Client: The target is a DUF3024 domain-containing protein from Acidiferrobacter: MNDLVAPPIHPNDVDRRRILRLLKNRRRYRYVTPTVLPGPEGYIVRSPCCSRTVDSAGGVIDVAWLRFRSGHNVWHLYRRDHITDAWVIQSAQPSLAEAVAELNDDPARVYWA

The starting nanobody is: QVQLQESGGGLVQAGGSLRLSCAASERTFFISAMGWFRQAPGREREFLAQITLKTGTTYYAESVKDRTTISRDNAKNTVYLEMNNLNADDTGIYFCAAGLLGASSDAEDYFYWGQGTQVTVSS

In silico complex, binder last:
Amino acid sequence: MNDLVAPPIHPNDVDRRRILRLLKNRRRYRYVTPTVLPGPEGYIVRSPCCSRTVDSAGGVIDVAWLRFRSGHNVWHLYRRDHITDAWVIQSAQPSLAEAVAELNDDPARVYWA
Amino acid sequence: QVQLQESGGGLVQAGGSLRLSCAASERTFFISAMGWFRQAPGREREFLAQITLKTGTTYYAESVKDRTTISRDNAKNTVYLEMNNLNADDTGIYFCAAGLLGASSDAEDYFYWGQGTQVTVSS
């Protein structure tokens, strides 16, 4: 008899806290404290704005949406387009840790602004 | 959690107008657009209109474009649907929906849905 555990549903509090922990490894902007909130099929990362061009008042901006696509166990990573407020897909990653690593590295400088 | 609540449904006479409201919860900061769908008995859910919340850009289904207006009040986190010259084919449940991905007429691109409000058009 097979006792299958249902796949984790996203968002959940365990993975929210895991993302918060992983964000401590970010390459830049370590002096601000990001937050991780539930979002559709995943998580929304917010941070105090680190660029006067995006928000001259230094308010909180949406940095990334981490969305789990259950069909192939793939994580989609979105950036926020601050001109239009649309979420724009940037990459697909095989694991949550790899998605957060891209967010931390931000090689194209598109998440943290 | 984003919660959507429709209001303004009910009985309307043919040739009349409806005005529906959809209030979004205070946690709408990550939503890009809100829209309206409807569903008549035995039919598939039909896109009516969408408005982008930051820019105010509107998109309409061609079948209702000339008698329908979508609008927003960002201070109240509310969007509105007005539809004129109603007929029996407009009877159905009207749903408010919210999405993140920009303009879309696909119900699958909307992640939050209200419970719906019944509109019944009588002759």

Consultant: All structures and outcomes here reflect a model's predictions about the interface, and none is a laboratory measurement.

Client: Numbering sequentially along the nanobody, what do F30L in CDR1 and L100R in CDR3 do?

Consultant: Together they are predicted to be very damaging. The binder's Phe30 rests against target Ile44 and Trp87, and its Leu100 against Pro40, Trp65 and Trp87. The variant has no reliable binding pose. Losing a ring or adding charge on this hydrophobic patch could be responsible. The starting design remains the template.

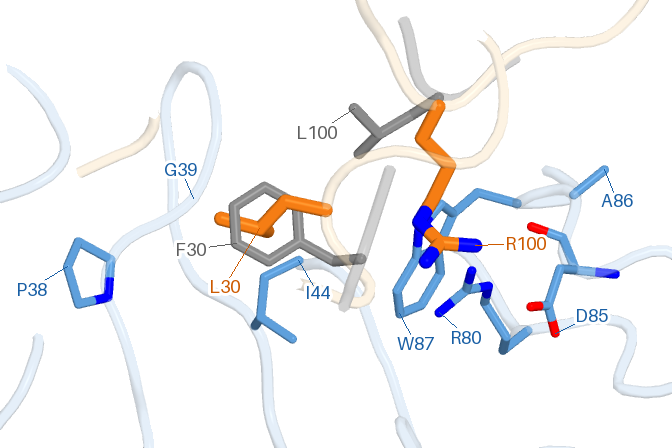
F30L and L100R, overlaid on the template's pose near target Ile44 and Trp87, with old side chains gray, new ones orange and target residues blue. Here and below, any dashes link polar atoms that lie close in one sampled model; a bond that most other predictions lack is treated as absent in the text.

Client: What about L100V alone?

Consultant: It is predicted to bind far worse, with no dependable pose. Valine is still hydrophobic, but shorter and branched nearer the backbone. It may fail to reach the target's tryptophans, or disturb the backbone hydrogen bonding between position 100 and target Trp87.

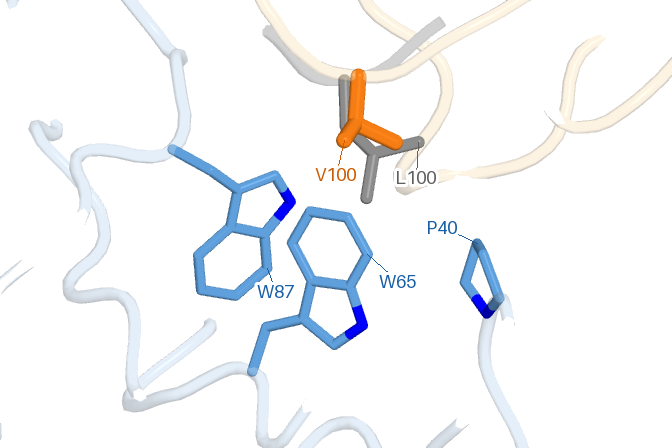
L100V beside target Pro40, Trp65 and Trp87.

Client: And F30L and L100V with S32M in CDR1?

Consultant: These are predicted to destabilize the complex severely, leaving its arrangement uncertain. Methionine lacks the hydroxyl through which the binder's Ser32 bonds to the backbone of target Asp85. However, L100V alone could account for the result.

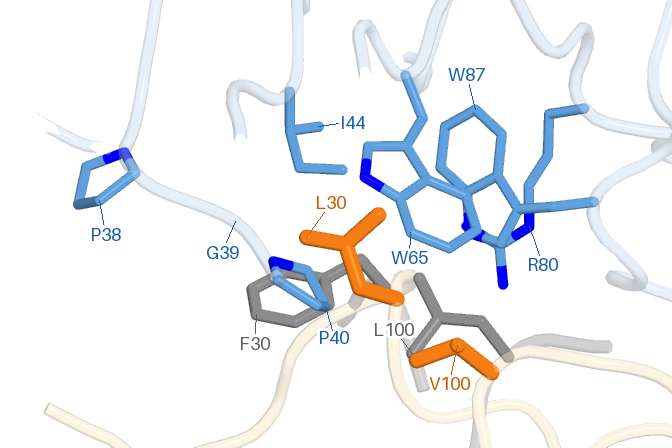
F30L and L100V, overlaid on the template's pose near target Ile44, Trp65 and Trp87.

Client: How does F111M in CDR3 fare?

Consultant: Much worse binding is predicted. The binder's Phe111 lies against target Pro40, Trp65 and Arg67, whereas methionine yields no convincing pose. Proline, tryptophan and arginine all pair well with a flat ring, which a flexible chain probably cannot replace.

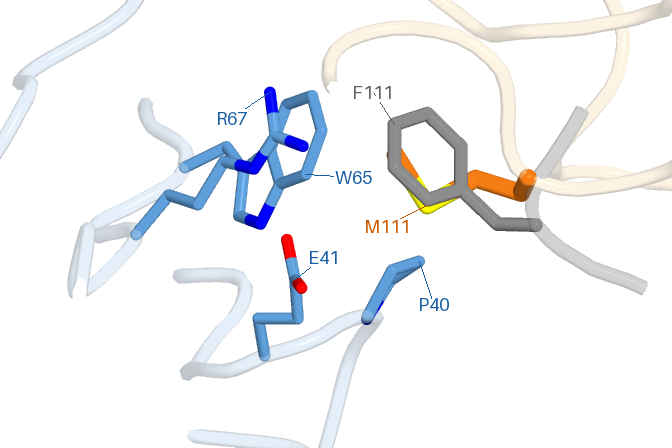
F111M near target Pro40, Trp65 and Arg67.

Client: Suppose F111Y comes with L101M, also in CDR3?

Consultant: That pair is predicted to be highly damaging, and no clear pose emerges. The binder's Leu101 nestles against target Trp65 and Tyr78. Methionine changes that shape, while tyrosine keeps the ring at 111 but adds a hydroxyl. Either could upset the fit around Trp65.

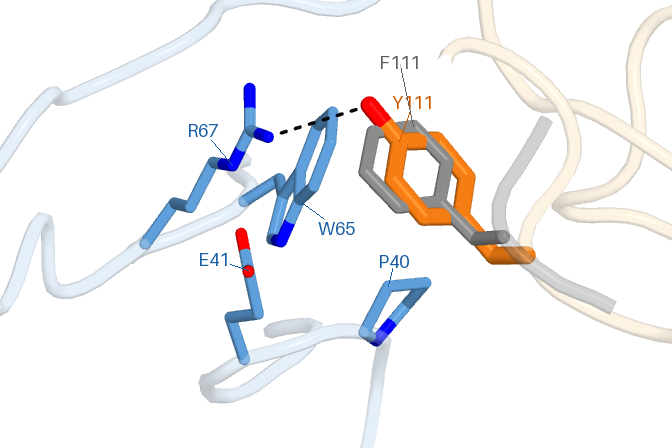
F111Y near target Pro40, Glu41, Trp65 and Arg67.

Client: What happens with R27Y in CDR1 and L100K?

Consultant: The variant is predicted to bind far worse, and its placement is unreliable. The binder's Arg27 only grazes target Leu37, so suspicion falls more on the lysine, which brings charge to leucine's hydrophobic site.

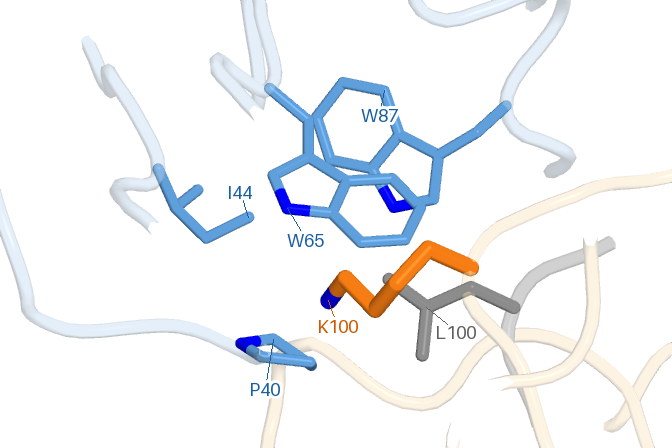
L100K near target Pro40, Trp65 and Trp87.

Client: How about I31T, K54I and Y112F, one in each CDR?

Consultant: They are predicted to destabilize the complex greatly, with no trustworthy pose. In the template, Ile31 brushes target Arg80 and Tyr112 leans on target Pro40. Lys54 forms a salt bridge with target Asp85 and a hydrogen bond to the backbone of target His82. Isoleucine's side chain can make neither, a plausible but unisolated cause.

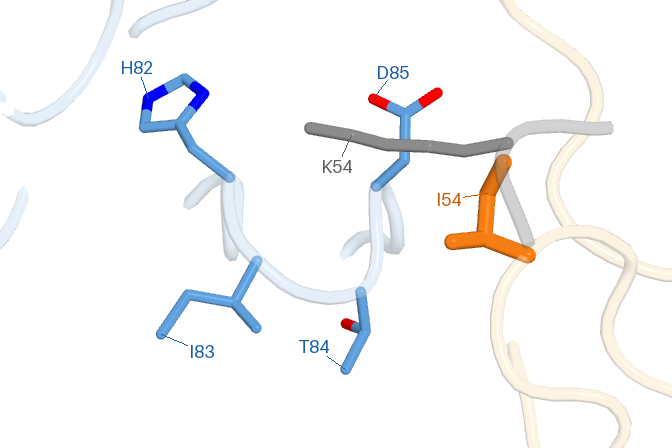
K54I beside target His82, Ile83, Thr84 and Asp85.

Client: And R27I with K54H?

Consultant: The predicted effect is very damaging, with the pose unresolved. Histidine is shorter than lysine and mostly uncharged, so it may serve target Asp85 poorly. The loss of the binder's Arg27 could also contribute.

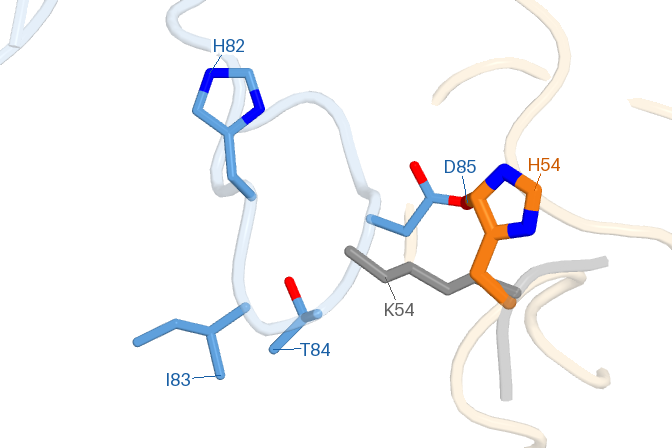
K54H beside target His82, Ile83, Thr84 and Asp85.

Client: What do R27M, F111L and Y112R do together?

Consultant: They are predicted to bind much worse, without a credible pose. Both CDR3 rings that meet target Pro40 disappear, which probably matters more than the glancing contact at binder position 27.

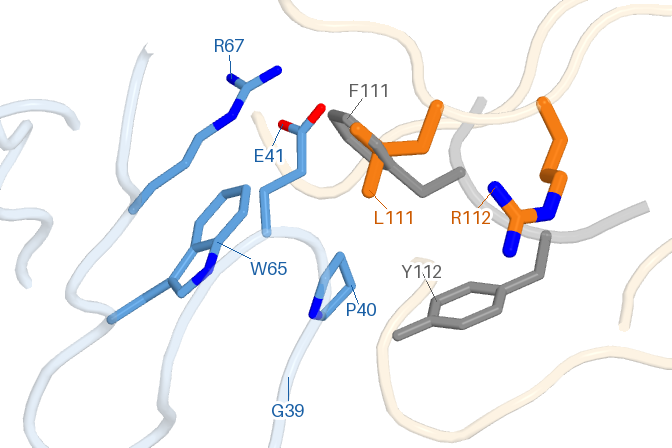
F111L and Y112R near target Pro40, Glu41, Trp65 and Arg67.

Client: What about F30T, L100Y and Y112N?

Consultant: A large destabilization is predicted, and the binder's position is uncertain. Small polar residues replace rings that cover target Ile44, Trp87 and Pro40, while tyrosine may crowd leucine's site. These effects cannot be separated.

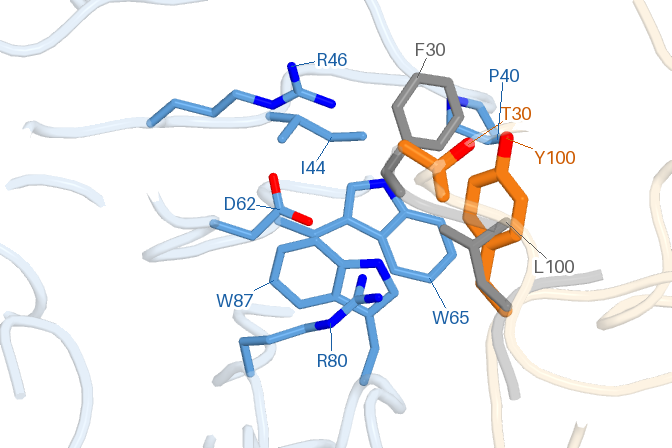
F30T and L100Y near target Pro40, Ile44, Trp65 and Trp87.

Client: How do F29S and F30Y in CDR1 fare?

Consultant: They are predicted to be advantageous, and this variant becomes the template. The binder's Phe29 lies against target Leu37, Arg46 and Asp62. Serine gives up that packing but hydrogen bonds to Asp62, keeping the backbone bond to target Arg80. Tyr30 retains phenylalanine's contacts with target Ile44 and Trp87 and adds Pro40, although the binder's Ser32 loses its bond to Asp85. A polar partner for Asp62 and wider ring contact may both help.

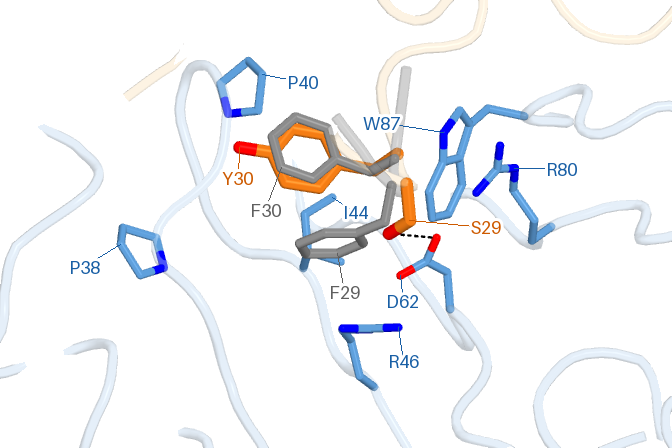
F29S and F30Y near target Pro40, Ile44, Asp62, Arg80 and Trp87.

Client: What does T55V in CDR2 do?

Consultant: It is predicted to bind better, and it joins the template. Threonine and valine both sit against target Thr84, and the neighboring binder Lys54 gains contact with target Ile83. Exchanging a hydroxyl for a methyl probably suits this nonpolar contact.

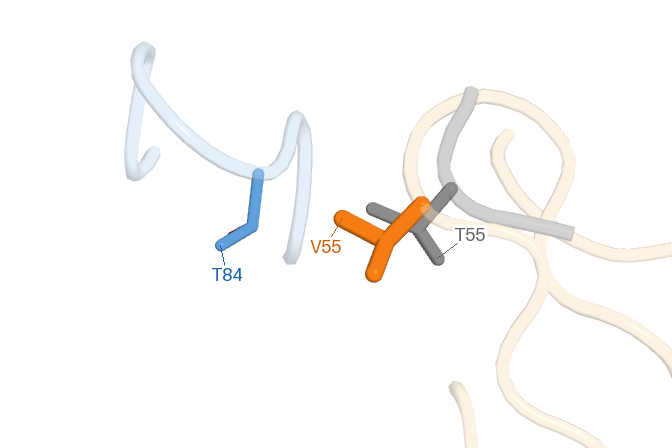
T55V beside target Thr84.

Client: And Y30M, V55T and F111I?

Consultant: This combination is predicted to be severely damaging, with no settled pose. It undoes the valine gain and removes the rings that meet target Trp87 and Trp65. Both ring losses are plausible causes, though their shares are unknown.

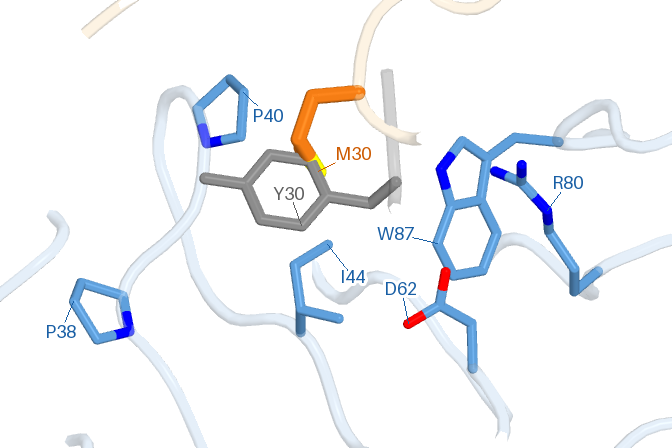
Y30M near target Pro40, Ile44 and Trp87.

Client: What about A33V in CDR1?

Consultant: Binding is predicted to be far worse. The binder's Ala33 has no consistent target contact, and valine just skims target Ala86. Binder Tyr30 and Thr52 gain hydrogen bonds to the backbones of target Pro38 and Thr84. But Ser29 loses its bonds to target Asp62 and Arg80, and Tyr30 its backbone bond to Trp87. The added bulk seems to shift CDR1.

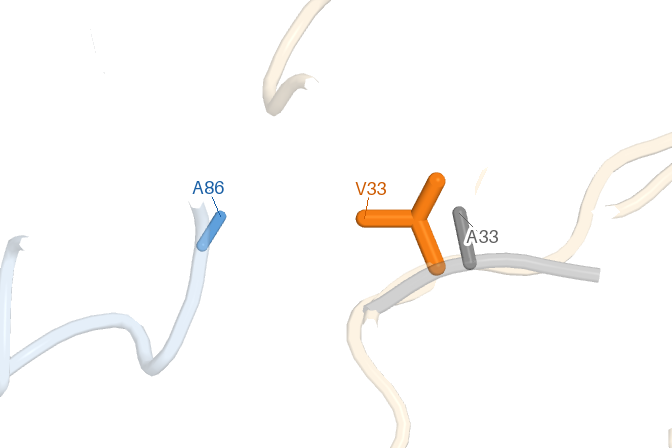
A33V beside target Ala86.

Client: What happens with Y30T alone?

Consultant: It is predicted to destabilize the complex greatly. Tyrosine spans target Pro40, Ile44 and Trp87, while threonine makes no lasting contact. Binder Ser29 loses its hydrogen bonds, and Lys54 its bond to target His82, despite some new CDR3 packing. The ring apparently helps anchor the surrounding interface.

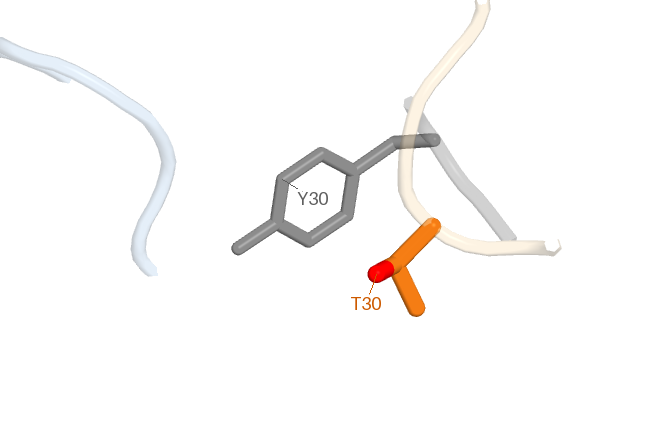
Y30T, with the template overlaid on the variant's pose.

Client: How about A103L, S104T and A107L in CDR3?

Consultant: The trio is predicted to stabilize the complex and is carried forward. None of these positions touches the target consistently, before or after, although binder Tyr112 picks up contact with target Pro40. The larger side chains might steady the loop, but the contacts do not really explain the gain.

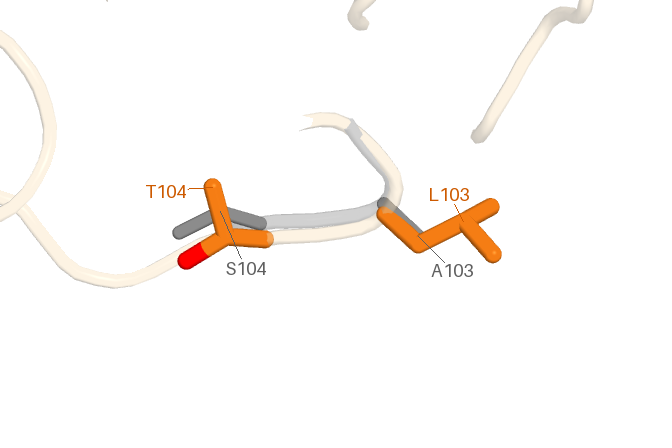
A103L and S104T in the binder.

Client: Which design comes out best overall?

Consultant: That one, carrying F29S, F30Y, T55V, A103L, S104T and A107L. It is predicted to bind far better than the start, with a confidently modelled interface: QVQLQESGGGLVQAGGSLRLSCAASERTSYISAMGWFRQAPGREREFLAQITLKVGTTYYAESVKDRTTISRDNAKNTVYLEMNNLNADDTGIYFCAAGLLGLTSDLEDYFYWGQGTQVTVSS

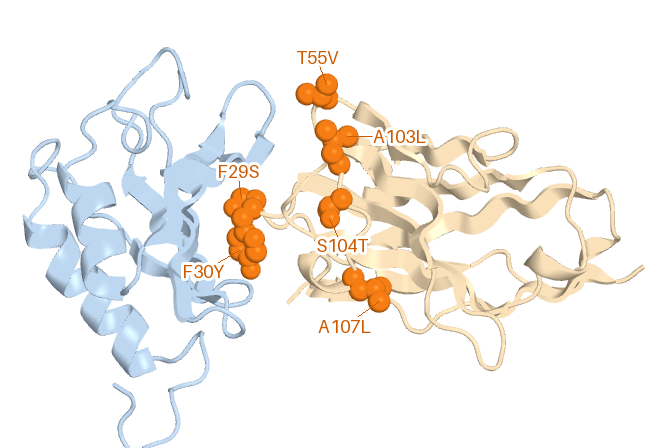
The final complex, with the target pale blue, the binder pale orange and substituted side chains as orange spheres.

Client: So what does this target want from a binder?

Consultant: The predictions favor covering its Pro40, Ile44, Trp65, Tyr78 and Trp87 with closely fitting hydrophobic side chains. On the binder, that means an aromatic ring at 30, leucines at 100 and 101, and Phe111, with Tyr112 alongside.

Around that patch, they favor binder Ser29 facing target Asp62, Lys54 pairing with Asp85, and Val55 against Thr84. In the final model, binder Glu108 and Asp109 also form salt bridges with target Arg69 and Arg67 respectively, though no variant tests them.

The clearest things to avoid, each predicted to be very damaging alone, are valine at 100, methionine at 111, threonine at 30 and valine in place of Ala33. Charge at 100 and replacing Lys54 also look unfavorable, but that evidence comes only from combined substitutions.